# Mutations in a minibinder against a Bifidobacterium phage integrase family protein

The target is a phage integrase family protein from Bifidobacterium.

Target sequence: MSNGDRKRRKWGCVVACKDADGRIVSWQARYQSPVNPRQRIYRRFGLEFQTEAYRWLDEEHALVIDHKKGIRRWTHPSARTMHGRVLFSSYATRFVADLRKKDGSELSGRSKRIQKAALDKLLPWFGETPMCDITEEFVNEWYAKACDEVRPSALEHAVWLLKRVMRAATERQPDGGPLCFVKLL

Starting binder: SVRRFLRDELGLSEEEIDRFLSPVSAPVTYYDVYSYDNDDGTDTYIFFLYDKRRRFIAVLRLRRRRR

A model of the two together, with the target as the first chain:
């Protein structure tokens, strides 16, 4: 073994980003897209966060492996982060506004009122929770209390809406690219 | 600061930065940047912006020609 450098079999890489004077100012983690081999995926980390850059690559590697096994579909990390940091109130309100009949026409006035009433049952509990933080346990807590406070037909509509919103949020987005919405405080 | 990143790393002018940040009405303390390259020689940058309490303020997208 005459080779002075050992080959390192790491997935992805972390590159130092330097200013004009050669000083390292940040770290860029990168890996190859599993769906477009000509595309590189990048994330920038502050100077003090080199370890976090490697940790992020390990997490991304696991998602790429799951994609190749057919377990879960890989999506752009910005799309996942946008989805994960978007509040239920923002996403669910947009979801309800976009609801249409199967033929693409607008919902009836009665159907619109039913969906708004369903959303109003969900917002006090879920509204300020990021989509990624809504767990099965959190939903079960809501349901247990809602059973005691909400009439059965209204509860059924709220559960249906919640299931549809959560399904849409956890499935691929239509374009697979970054979300373009700006949320202002 | 996200302004320094836009100026120093991406080469935006102050006018371009002001236009890009104009939708943001709250002070930005923390930010996260994702990017990817496109087949047309451009790069896409996605900025997640947070206030001092780490509450989400905005997400912005910027497309720039690769240098």
């Amino acid at each position: 073994m005459s080779n002075g450098d050992r080959k390192r079999r790491k997935w992805g890489c972390v590159v130092a980003c330097k200013d004009a004077d050669g000083r390292i100012v940040s770290w860029q983690a990168r890996y190859q897209s599993p769906v477009n081999p000509r595309q590189r995926i990048y994330r920038r980390f502050g100077l003090e966060f080199q370890t976090e850059a490697y940790r992020w690559l390990d997490e991304e590697h696991a998602l790429v492996i799951d994609h190749k096994k057919g377990i879960r579909r890989w999506t752009h990390p910005s799309a996942r982060t946008m989805h994960g940091r978007v509040l239920f109130s923002s996403y669910a309100t947009r979801f309800v506004a976009d609801l249409r009949k199967k033929d693409g026409s607008e919902l009836s006035g009665r159907s619109k009122r039913i969906q708004k009433a369903a959303l109003d049952k969900l917002l006090p509990w879920f509204g300020e929770t990021p989509m990624c933080d809504i767990t099965e346990e959190f939903v079960n807590e809501w349901y247990a209390k809602a059973c005691d406070e909400v009439r059965p037909s209204a509860l059924e509509h709220a559960v249906w809406l919640l299931k549809r919103v959560m399904r849409a949020a956890t499935e691929r987005q239509p374009d697979g690219g970054p979300l373009c919405f700006v949320k202002l405080l | 600061s996200v302004r320094r990143f836009l100026r120093d790393e991406l080469g935006l002018s102050e006018e371009e930065i002001d236009r890009f940040l104009s939708p943001v009405s709250a002070p930005v303390t923390y930010y996260d940047v994702y990017s990817y390259d496109n087949d047309d020689g451009t790069d896409t940058y996605i900025f997640f912006l947070y206030d001092k309490r780490r509450r989400f303020i905005a997400v912005l997208r910027l497309r720039r020609r690769r240098r």

The structures and outcomes here all come from computational prediction, not from measurement at the bench.

## Pro23Thr, Tyr36Ile and Ile46Tyr

The first mutant has threonine in place of Pro23, isoleucine in place of Tyr36 and tyrosine in place of Ile46, and it scores far below the starting binder. The start therefore remains the template, meaning the best design so far, on which each mutant is built.

In the template, Tyr36 on the first strand rests against the target's Gln39 and His76, Ile46 on the second strand meets target Ser78, and loop residue Pro23 has no consistent contact. The mutant cannot be placed reliably on the target, and no single mutation can be blamed.

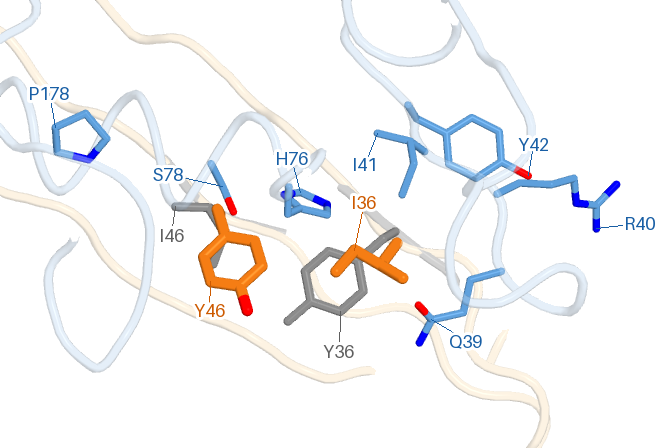
Tyr36Ile and Ile46Tyr near target Gln39, His76 and Ser78, with old side chains in gray, new ones in orange and target residues in blue. The close-ups each come from a single predicted structure, whose polar contacts are dashed; the discussion ignores those that don't recur across predictions.

## Ser35Ala

With alanine in place of Ser35, the predicted effect is strongly negative. This first-strand position keeps its backbone hydrogen bond to target Tyr42, and the alanine adds packing against that residue. Next door, binder Tyr34 loses its packing on target Thr81. That may contribute, but such modest changes do not readily explain so large a drop.

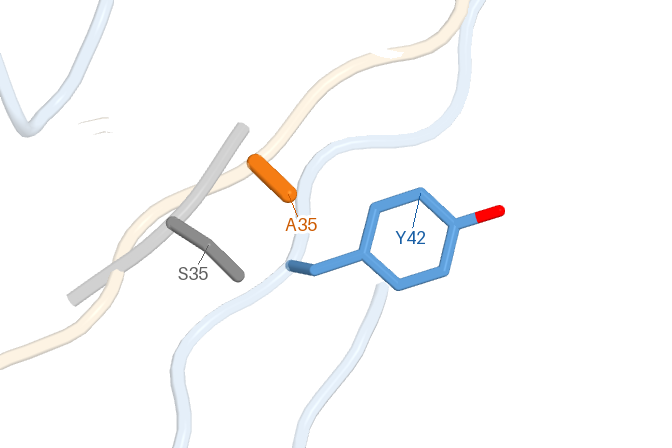
Ser35Ala beside target Tyr42.

## Tyr34Phe

Phenylalanine in place of Tyr34 comes out ahead in the prediction and enters the template. The tyrosine, on the first strand, lies against the target's Arg43, Pro77, Ser78 and Thr81 and hydrogen bonds to Thr81. Phenylalanine gives up that bond but keeps all the packing. The ring appears to be what matters, and a hydroxyl here may not repay the cost of shedding its water.

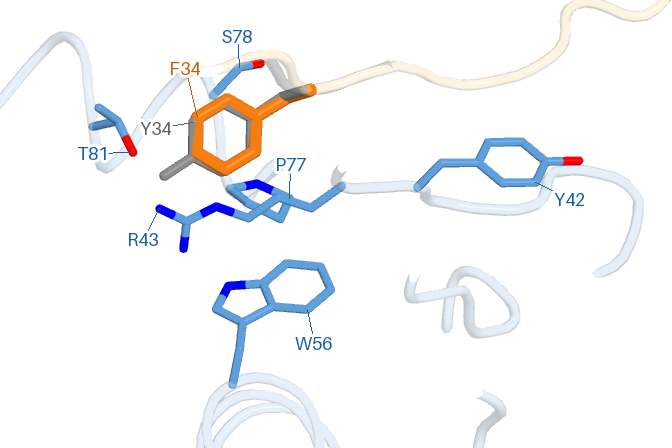
Tyr34Phe among target Arg43, Pro77, Ser78 and Thr81.

## Ser35Glu

Predicted affinity is much lower with glutamate in place of Ser35. The serine pairs through its backbone with target Tyr42, whereas the mutant has no dependable binding geometry to inspect. One possibility is that a long, charged side chain is hard to accommodate where the binder and target strands meet.

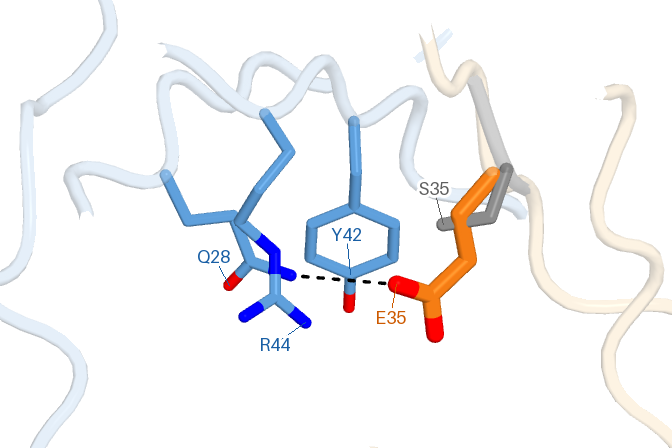
Ser35Glu with target Gln28, Tyr42 and Arg44.

## Phe48Tyr

Tyrosine in place of Phe48 is heavily disfavored by the calculation. From the second strand, the phenylalanine presses on Ser78, Thr81 and Met82 in a target helix. The mutant's placement is uncertain, so it is only an inference that the added hydroxyl is too bulky or too polar for this patch.

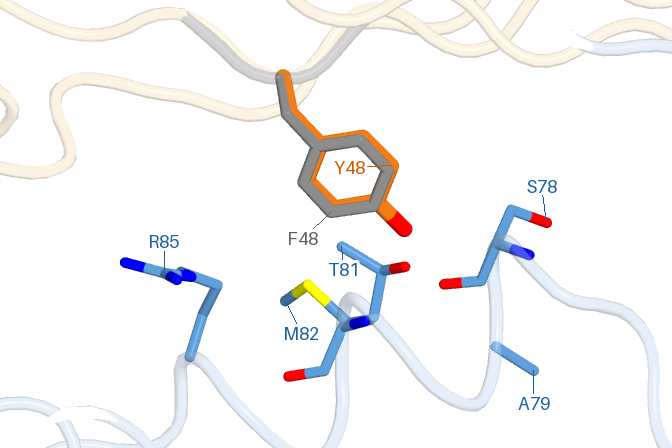
Phe48Tyr laid onto the template's pose, near target Ser78, Thr81, Met82 and Arg85.

## Phe34Val, Ser35Leu and Phe48Tyr

Combining valine in place of Phe34, leucine in place of Ser35 and tyrosine in place of Phe48 leaves the mutant far behind in the prediction. Both rings that lie on the target helix change, as does the residue paired with target Tyr42, and no trustworthy complex emerges. Tyr48 is already very costly alone, so this says little about the valine or leucine.

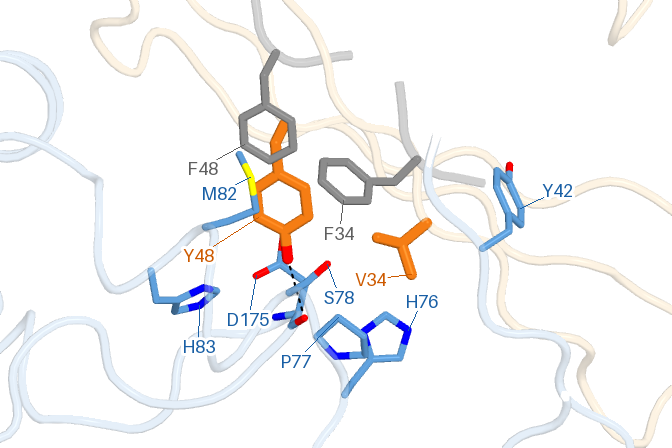
Phe34Val and Phe48Tyr with target Pro77, Ser78 and Met82.

## Phe48Trp

Tryptophan in place of Phe48 scores far below the template. The prediction no longer settles on a clear arrangement, where phenylalanine sits against target Ser78, Thr81 and Met82. Together with the tyrosine result, this suggests that being aromatic is not enough and that the site has little spare room.

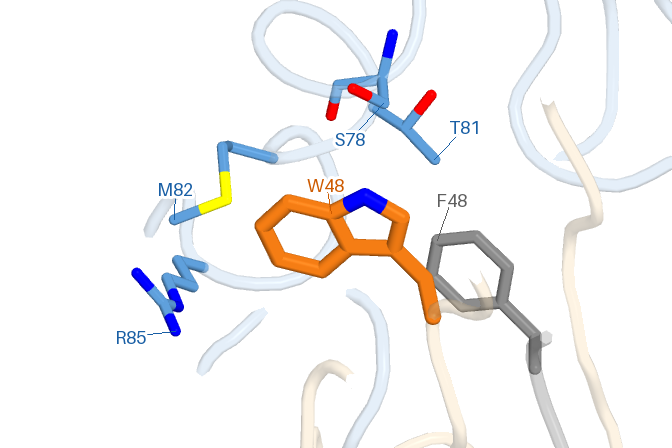
Phe48Trp with target Ser78, Thr81, Met82 and Arg85.

## Val33Ile

For isoleucine in place of Val33, predicted affinity is higher, and the template now carries Ile33 and Phe34. Either residue makes the same backbone hydrogen bond from the first strand to target Arg44, so the contacts do not explain the gain. Both are beta-branched and suit a strand, and the extra carbon might improve local packing.

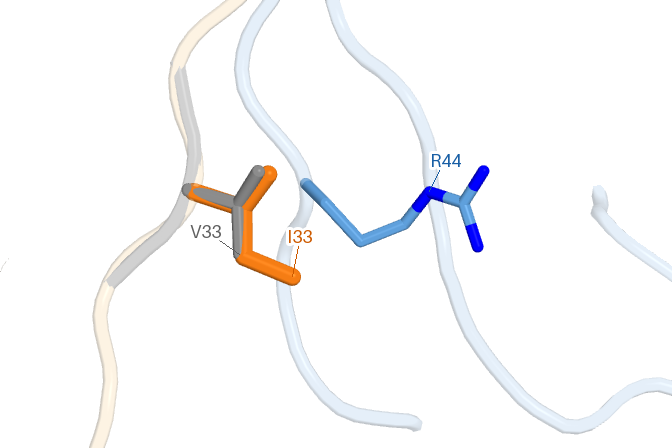
Val33Ile next to target Arg44.

## Ile33Pro, Phe34Tyr and Arg61Lys

This mutant carries proline in place of Ile33, tyrosine in place of Phe34 and lysine in place of Arg61, and the predicted effect is sharply negative. The binder shifts on the target. Pro33 retains a backbone hydrogen bond with target Arg44 and packs against it, while Tyr34 hydrogen bonds to target Arg43 and Thr81 but lacks the packing on Thr81. Position 61, on the third strand, has no lasting contact in either form.

Proline has no backbone NH and tends to distort strands, and Tyr34 reverses an earlier gain. Either could contribute, and the new hydrogen bonds evidently do not compensate.

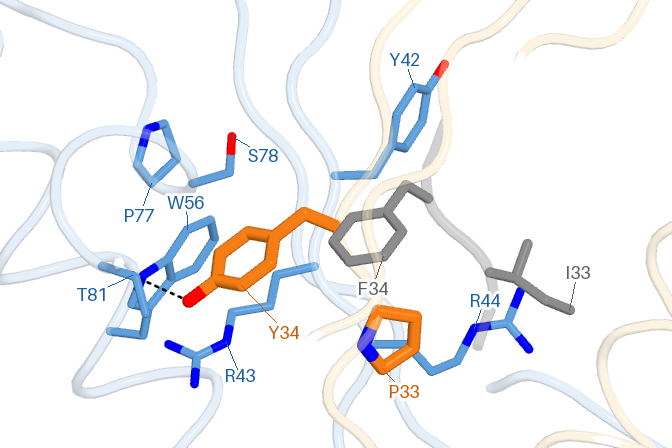
Ile33Pro and Phe34Tyr with target Arg43, Arg44, Pro77 and Thr81.

## Ser35Ala alongside Ile33 and Phe34

On the updated template, alanine in place of Ser35 again comes out far behind in the prediction. It keeps the backbone bond to target Tyr42 and adds packing there, and binder Asp37 gains a hydrogen bond to the same tyrosine. Binder Arg66 also comes close to target Arg40. Repulsion between those positive charges could hurt, but it does not appear as a change in the earlier alanine mutant, so a shared cause remains unclear.

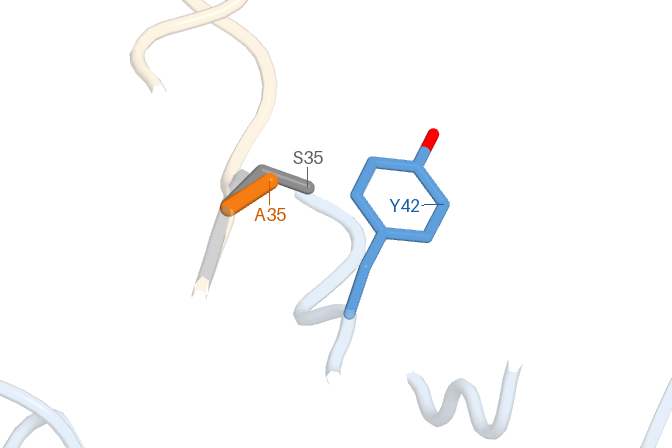
Ser35Ala and target Tyr42.

## Phe34Ala, Tyr36Leu and Val59Leu

The calculation strongly disfavors alanine in place of Phe34 together with leucine in place of both Tyr36 and Val59. In the template, Tyr36 touches target Gln39, Ile41 and His76, and Val59 on the third strand touches target Met82. The mutant finds no convincing position. Removing the Phe34 ring from between target Arg43 and the helix is a plausible cause, though it is not tested separately.

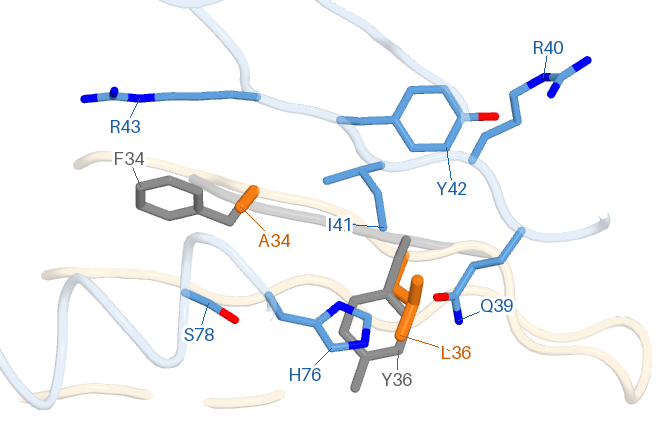
Phe34Ala and Tyr36Leu laid onto the template's pose, with target Gln39, Ile41, Arg43 and His76.

## Phe34Trp

With tryptophan in place of Phe34, predicted affinity is far lower. The modelled complex is too uncertain to read new contacts from. The space bounded by target Arg43, Pro77, Ser78 and Thr81 probably fits a single ring better than the larger indole, consistent with tyrosine being workable and phenylalanine preferred.

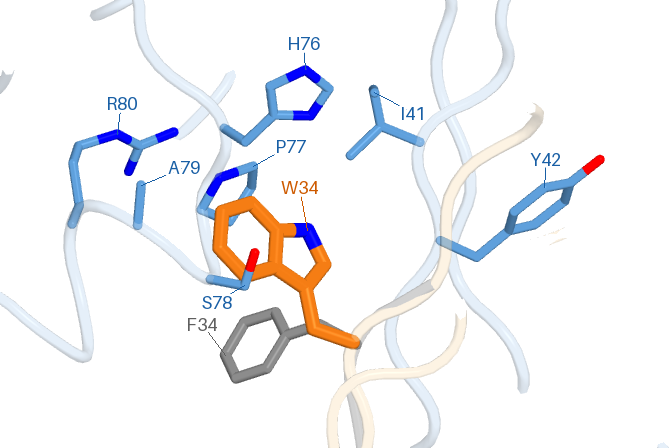
Phe34Trp laid onto the template's pose, near target His76, Pro77 and Ser78.

## Phe48His

Histidine in place of Phe48 scores below the template, though less severely than tyrosine or tryptophan did. It still contacts target Ser78, Thr81 and Met82 and adds a hydrogen bond to Ser78. Elsewhere, binder Phe56 reaches target Met82, while binder Phe34 loses target Thr81. A compact ring seems to fit, but a polar one is likely a poorer partner for the greasy methionine.

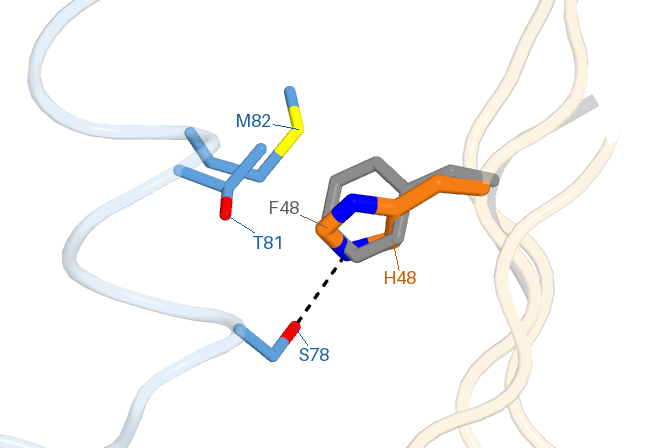
Phe48His against target Ser78, Thr81 and Met82.

## Tyr45Trp

Tryptophan in place of Tyr45 is essentially neutral in the prediction and is not kept. The second-strand tyrosine has no regular contact with the target, and tryptophan only grazes target Arg44, presumably too lightly to matter.

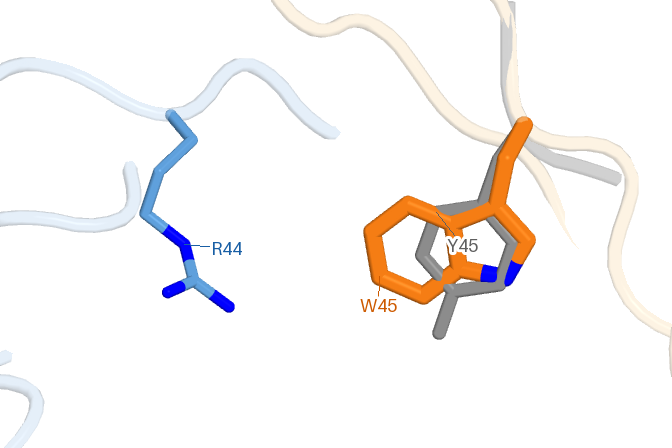
Tyr45Trp near target Arg44.

## Ser35Ala, Asp43Met and Tyr45Trp

Alanine in place of Ser35, methionine in place of Asp43 and tryptophan in place of Tyr45 are together favored by the calculation, and all three join the template. Binder Asp43, on the second strand, has no stable target contact, but Met43 lies against target Tyr42. So does Ala35, which keeps its backbone bond, while Trp45 brushes target Gln28 and Arg44. The binder also repositions: Ile33 now packs against target Arg44, Tyr36 reaches target Asp175, and Asp37 hydrogen bonds to target Tyr42.

Alone, Ala35 is strongly disfavored and Trp45 is neutral, so context matters. Methionine and alanine may form a joint nonpolar surface for the target's Tyr42 ring, but Met43 is never tried alone, and the credit belongs to the combination.

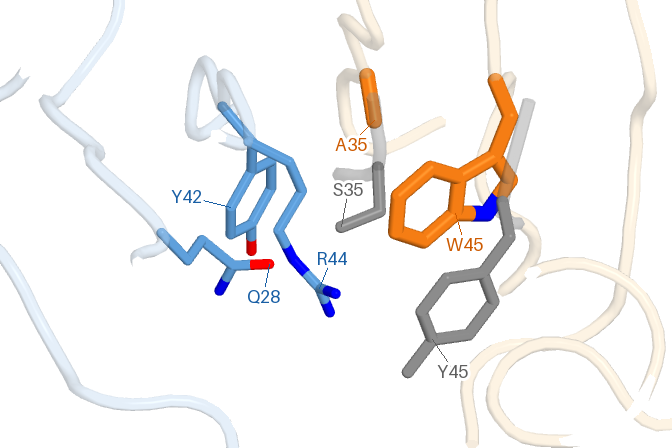
Ser35Ala and Tyr45Trp with target Gln28, Tyr42 and Arg44.

## Leu60Trp

The predicted effect of tryptophan in place of Leu60 is negative. The third-strand leucine lightly touches target Cys180 and Val182, whereas tryptophan holds no consistent contact. The binder moves, and its Tyr36 loses target Asp175. The extra bulk may be disturbing how the binder sits, and Leu60 stays.

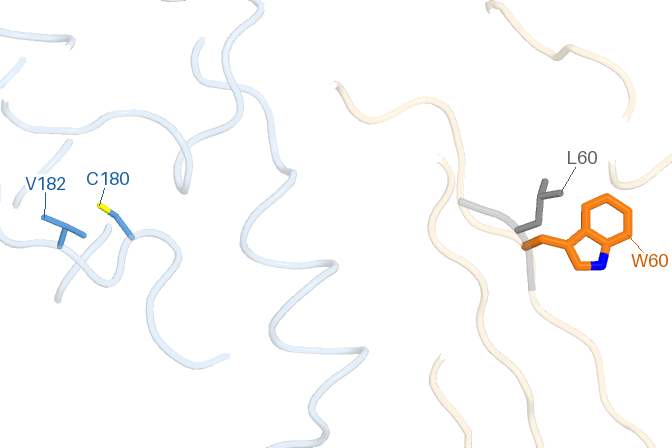
Leu60Trp with target Cys180 and Val182.

## The resulting design and the target's preferences

The best design carries Val33Ile, Tyr34Phe, Ser35Ala, Asp43Met and Tyr45Trp. It scores far above the start, and its interface is predicted with confidence.

Final binder: SVRRFLRDELGLSEEEIDRFLSPVSAPVTYYDIFAYDNDDGTMTWIFFLYDKRRRFIAVLRLRRRRR

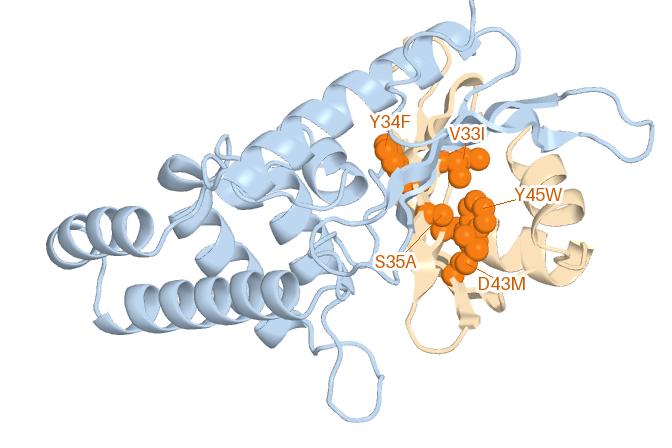
The whole final complex, with the target in pale blue, the binder in pale orange and side chains that differ from the start as orange spheres.

The predictions favor a binder that pairs its strands with the target's backbone. Binder residues 33, 35 and 37 bond to target Arg44, Tyr42 and Arg40, respectively, and in the final model Ile57 and Val59 bond to target Lys183 and Phe181. Salt bridges link binder Glu9, Asp32 and Arg61 to target Arg44, Arg43 and Asp175, although no mutant isolates their value.

Among side chains, the clearest preference is for phenylalanine at binder positions 34 and 48, against the target helix spanning Pro77 to Met82. Isoleucine is favored at 33, and alanine at 35 only in the company of Met43 and Trp45; without them, serine does better. Tyr36 is reasonable to retain, though it is only ever replaced in combinations. The calculations disfavor tyrosine or tryptophan at 34 and 48, histidine at 48, glutamate at 35 and tryptophan at 60. Against this helix, they prefer a well-fitting nonpolar ring to extra bulk or an extra hydrogen bond.